Nanobody mutations against a DUF5655 domain protein

The target is a DUF5655 domain-containing protein from Fusobacterium: MSTWKFDDNFGYMESREYLDQIMKEFNDLFKTDGLLLNKTSVGIRFDSFKGYDISIEAFFIKVPRLDYKIEIFRIEQPLVKEYPITVFNSIVKQNEECWDIESLKEAVERITTSRRLNDIINNLRSRVLYAY

The starting nanobody, numbered sequentially along its chain: QVQLVESGGGLVQPGRSLRLSCAASGYDIKYSAMAWYRQAPGKQRELVASINSRGDGEYADSVKGRFTISRDNGKNTVYLQMNSLKPEDTAVYYCNVNNGEYWGQGTQVTVSS

All structures and binding effects here are computed predictions, and none was measured.

The first variant, S53H in CDR2, gives a large predicted loss. The serine hydrogen bonds to target E97 and W99, and its backbone also bonds to E97. With histidine the complex cannot be modelled reliably, perhaps because the ring needs more room than this spot offers.

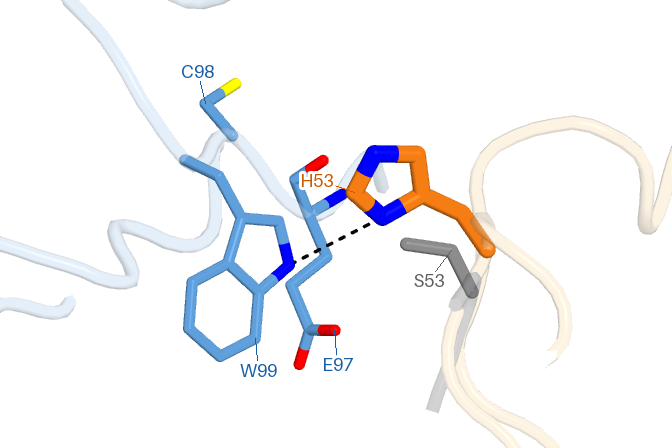
S53H near target E97, C98 and W99, with the old side chain gray, the new one orange and target residues blue. Each close-up shows one of several predicted models, with close polar atoms joined by dashes; a bond that most other predictions lack is treated as absent in the text.

A33Y in CDR1 is strongly disfavored by the calculation. The alanine only grazes target E97, and the tyrosine variant has no dependable pose. A large, rigid ring may be hard to fit here.

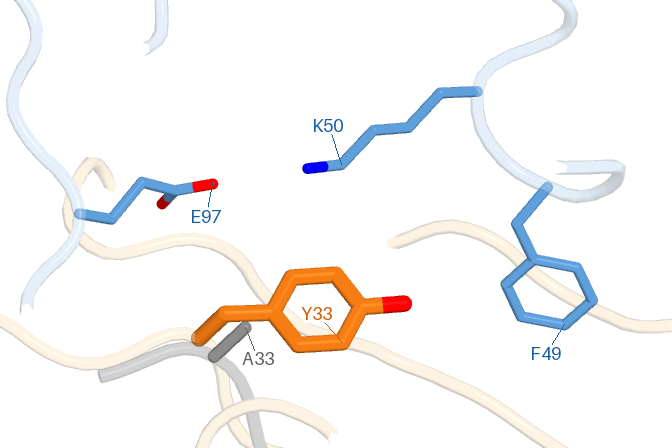
A33Y with target F49, K50 and E97.

With N99H in CDR3, the modelled interaction is about the same. The asparagine sits loosely by target R45, E76, F88 and N95, while histidine rests against R45 and hydrogen bonds to it. The new bond brings no clear benefit, so the starting design stays.

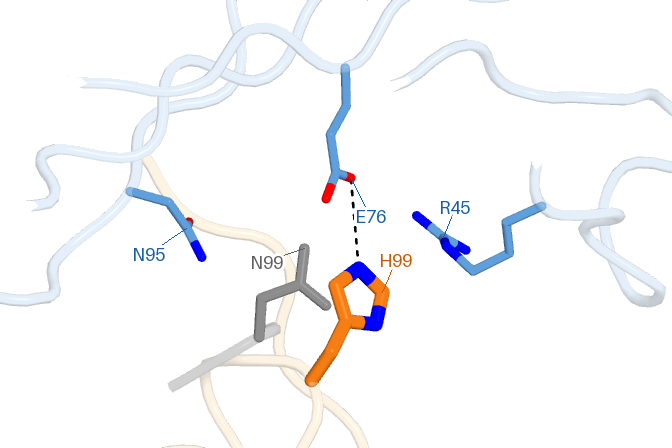
N99H with target R45, E76 and N95.

Y31W in CDR1 makes no real predicted difference. Both rings lie against target E96, and both residues make a backbone-to-backbone hydrogen bond with target E97, which needs no particular side chain. Elsewhere, binder E101 loses its packing with target K93.

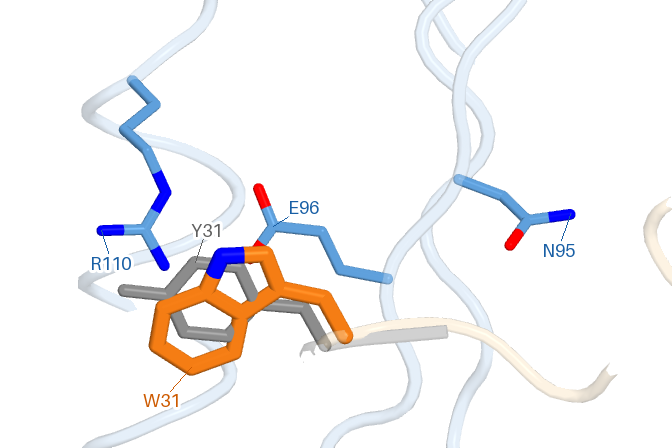
Y31W with target N95, E96 and R110.

E101Q in CDR3 also comes out neutral. The glutamate forms a salt bridge with target K93, whereas the uncharged glutamine only brushes K93 and F88. Binder N98 also loses its backbone bond to target N95, and binder Y102 its packing with K93. The salt bridge seems dispensable, as exposed ones often are.

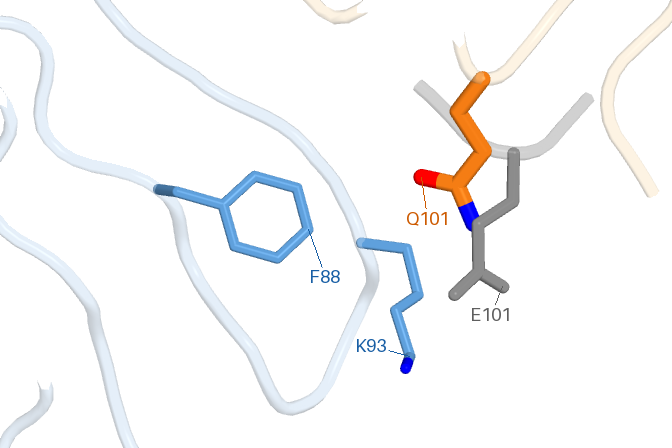
E101Q with target F88 and K93.

The calculation is indifferent to S50T in CDR2. Serine and threonine both sit against target F49, and the extra methyl group finds no new partner.

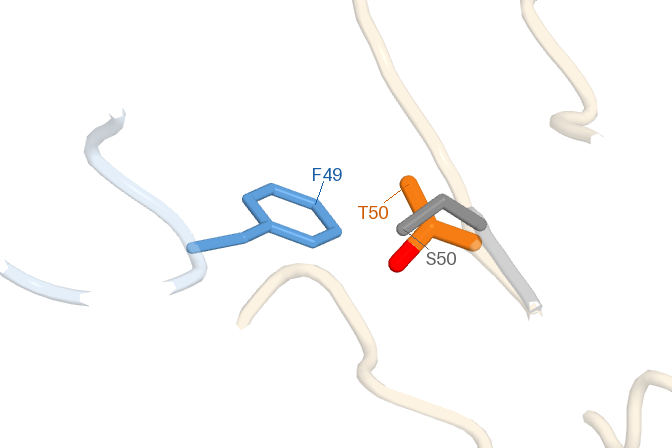
S50T with target F49.

N98Y in CDR3 gives a predicted gain. The asparagine contributes just a backbone hydrogen bond to target N95. Tyrosine keeps it, lies against target D47 and K50, and hydrogen bonds to D47. A ring with a polar tip plausibly suits this patch, covering the side chains while offering the carboxylate a donor. Although binder E101 loses packing with target K93 and binder Y102 its bond to the target V92 backbone, this becomes the best design so far.

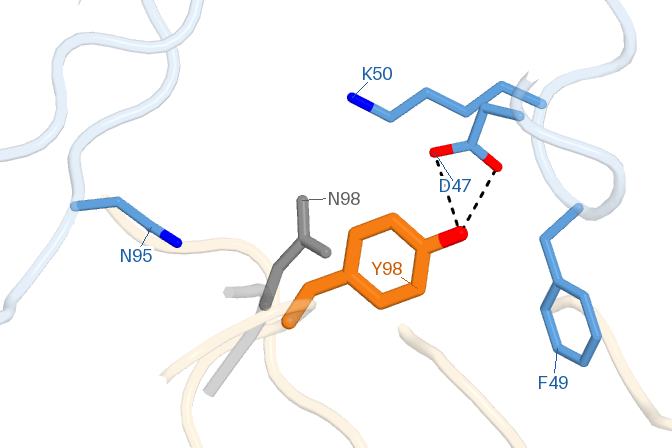
N98Y with target D47, F49, K50 and N95.

On that background, S53A leaves the modelled interaction essentially unchanged. Alanine gives up the side-chain hydrogen bonds to target E97 and W99 but keeps the backbone bond and packing with E97, while binder A33 eases away from E97. This suggests that fit matters more at position 53 than the hydroxyl does.

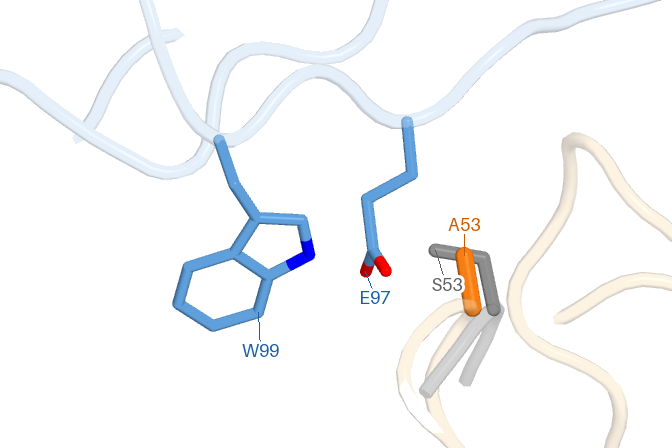
S53A with target E97 and W99.

Y59W in CDR2 has no appreciable predicted effect. Either ring makes only glancing contact with target F49, so the larger one has little to add.

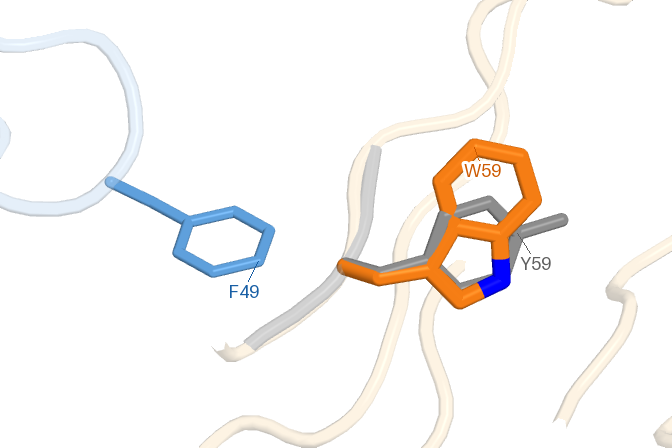
Y59W with target F49, the old binder laid onto the new pose.

With A33P, the modelled interaction gets weaker. Proline sits against target E97 as alanine does in the best design so far, but binder S53 loses its packing with E97. Proline restricts the backbone and lacks an amide hydrogen, so it may disturb the local geometry.

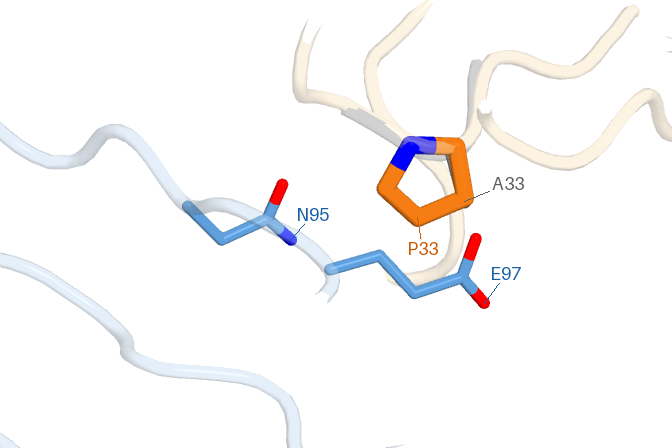
A33P with target N95 and E97.

Y27L in CDR1 is neither favored nor disfavored. The tyrosine lies against target Q94 and hydrogen bonds to the backbone of target N95, while leucine just skims Q94. Binder A33 and S53 also lose packing with target E97. The contacts do not explain why these losses cost so little.

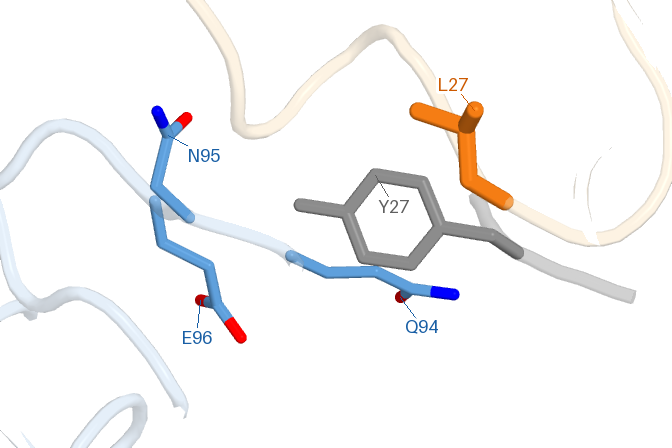
Y27L with target Q94, N95 and E96.

A33L yields no net predicted change. Leucine trades alanine's packing with target E97 for a backbone hydrogen bond to target N95. Binder Y27 gains contact with target V92, and binder V97 with target Q94 and N95. Meanwhile, Y27 loses its bond to N95, and binder S53 loses packing and a hydrogen bond with E97. The interface seems able to rearrange around a flexible side chain here, which it may not manage with tyrosine or proline.

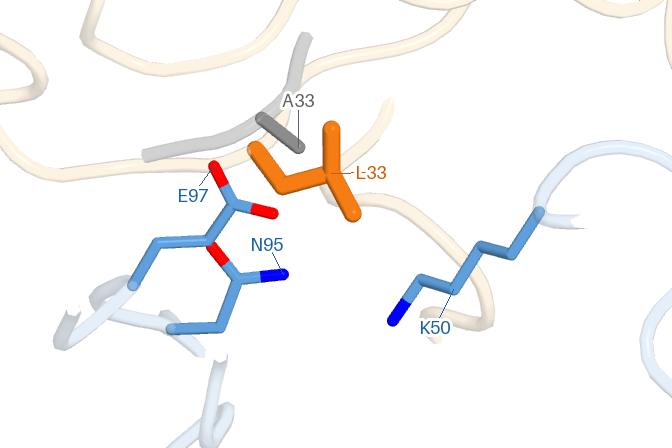
A33L with target K50, N95 and E97.

Y98P produces a predicted loss. Proline gives up the tyrosine's contacts with target D47 and K50 and its backbone bond to target N95, which it now hardly reaches. Binder S32 also loses its bond to the N95 backbone, and binder A33 its packing with target E97. Both the missing ring and the altered backbone probably contribute.

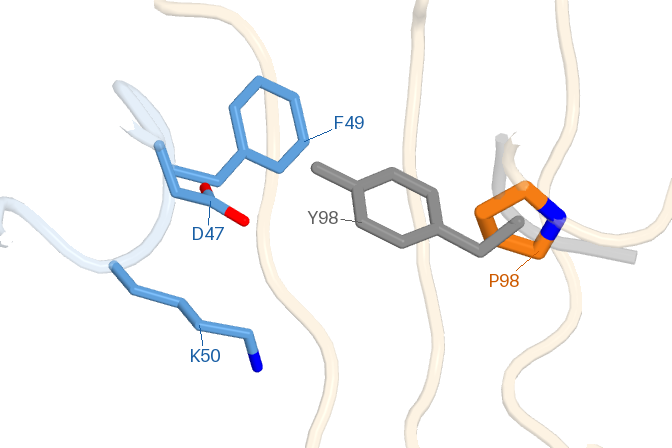
Y98P with target D47, F49 and K50.

V97Q in CDR3 is favored by the calculation. The valine is only in light contact with target K93, Q94 and N95. Glutamine settles against N95 and hydrogen bonds to its backbone, so a longer, polar side chain appears to suit the edge of this target strand. Binder Y27 loses its own bond to that backbone and binder A33 its packing with target E97, but V97Q joins N98Y in the best design so far.

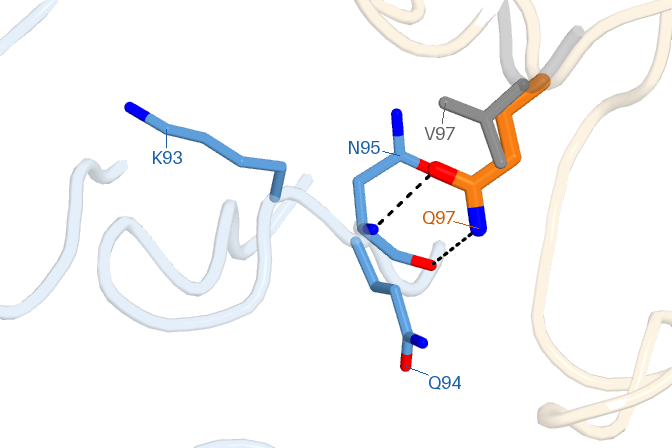
V97Q with target K93, Q94 and N95.

S53F makes the modelled interaction much weaker. Phenylalanine keeps the backbone bond to target E97 and leans on target W99, but loses serine's side-chain hydrogen bonds and its packing with E97. Since alanine does without those bonds, bulk is the likelier problem, as with histidine.

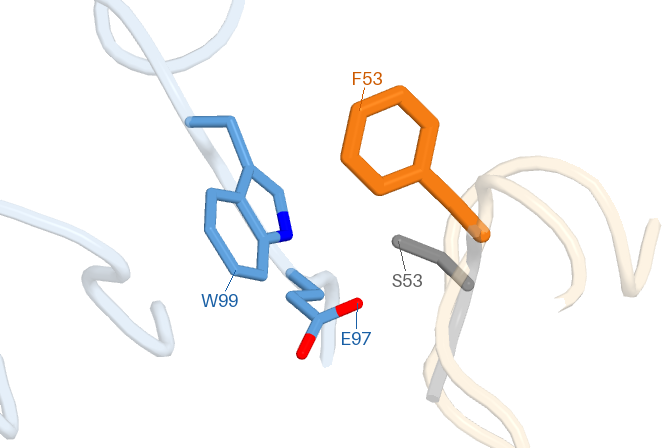
S53F with target E97 and W99.

With S53T, the modelled interaction gets stronger. Threonine preserves all of serine's hydrogen bonds to target E97 and W99 and the packing with E97, while binder N52 loses its packing with W99. No new contact explains the gain, though the branched side chain may fill the space better or hold the hydroxyl steadier. The mutation is carried forward with N98Y and V97Q.

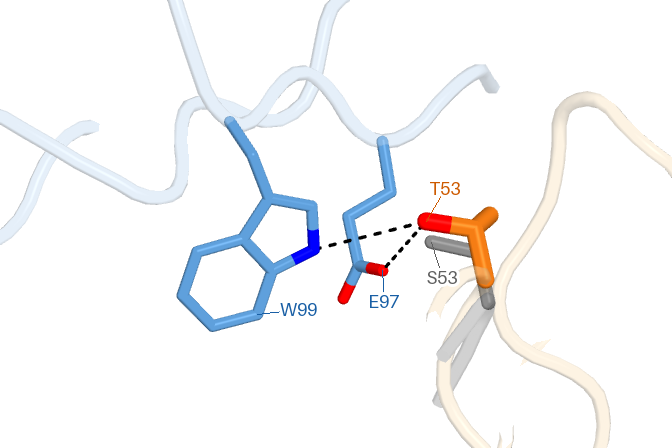
S53T with target E97 and W99.

G26N in CDR1 is a wash in the calculation. Asparagine, like glycine, remains at the fringe of target Q94. Binder Y27 regains its bond to the target N95 backbone, to no evident advantage.

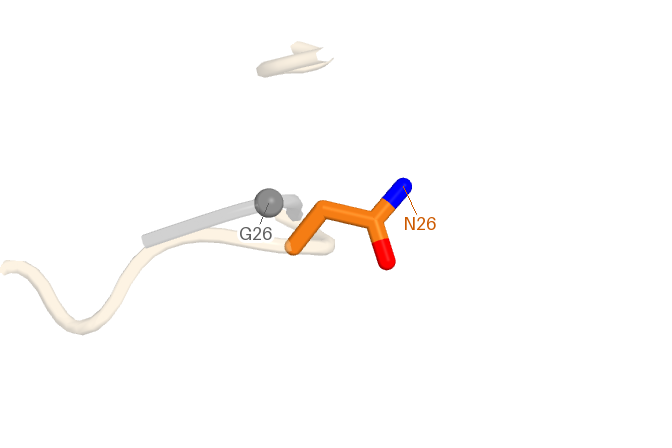
G26N, with no target residue close enough to be drawn.

Y31R leaves predicted binding about where it was. Like the tyrosine it replaces, arginine lies against target E96 and R110 and keeps the backbone bond with target E97. Its positive charge comes close to R110, which may offset any attraction to E96.

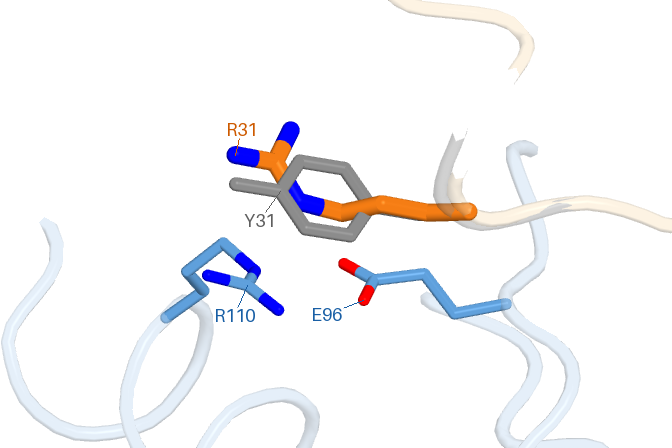
Y31R with target E96 and R110.

The best design overall carries S53T, V97Q and N98Y, and shows a large predicted gain over the start with a confidently modelled interface: QVQLVESGGGLVQPGRSLRLSCAASGYDIKYSAMAWYRQAPGKQRELVASINTRGDGEYADSVKGRFTISRDNGKNTVYLQMNSLKPEDTAVYYCNQYNGEYWGQGTQVTVSS

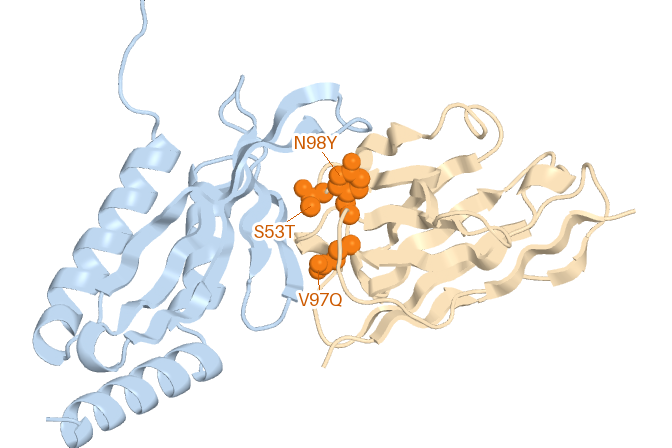
The final complex, with the target pale blue, the binder pale orange and side chains that differ from the start as orange spheres.

The predictions favor a binder that hydrogen bonds along the target stretch from V92 to E97. Binder Y31 and T53 hold target E97, binder S32, Q97 and Y98 bond to target N95, and binder Y102 bonds to the target V92 backbone. Around these, binder L47, S50, E58, A60 and Y98 cover target F49, and binder R54 lies against target W99.

Side-chain choice pays most at three binder positions. Position 98 favors tyrosine, whose ring and hydroxyl reach target D47 and K50. Position 97 favors glutamine, which is long and polar enough to bond to the target N95 backbone. Position 53 favors something small beside target E97 and W99, with threonine the best of those tried.

The substitutions tried at binder positions 26, 27, 31, 50, 59, 99 and 101 make little predicted difference, even when they add a hydrogen bond or remove a salt bridge. The calculation argues for avoiding aromatic rings at binder position 53, tyrosine at 33, and proline at 33 or 98.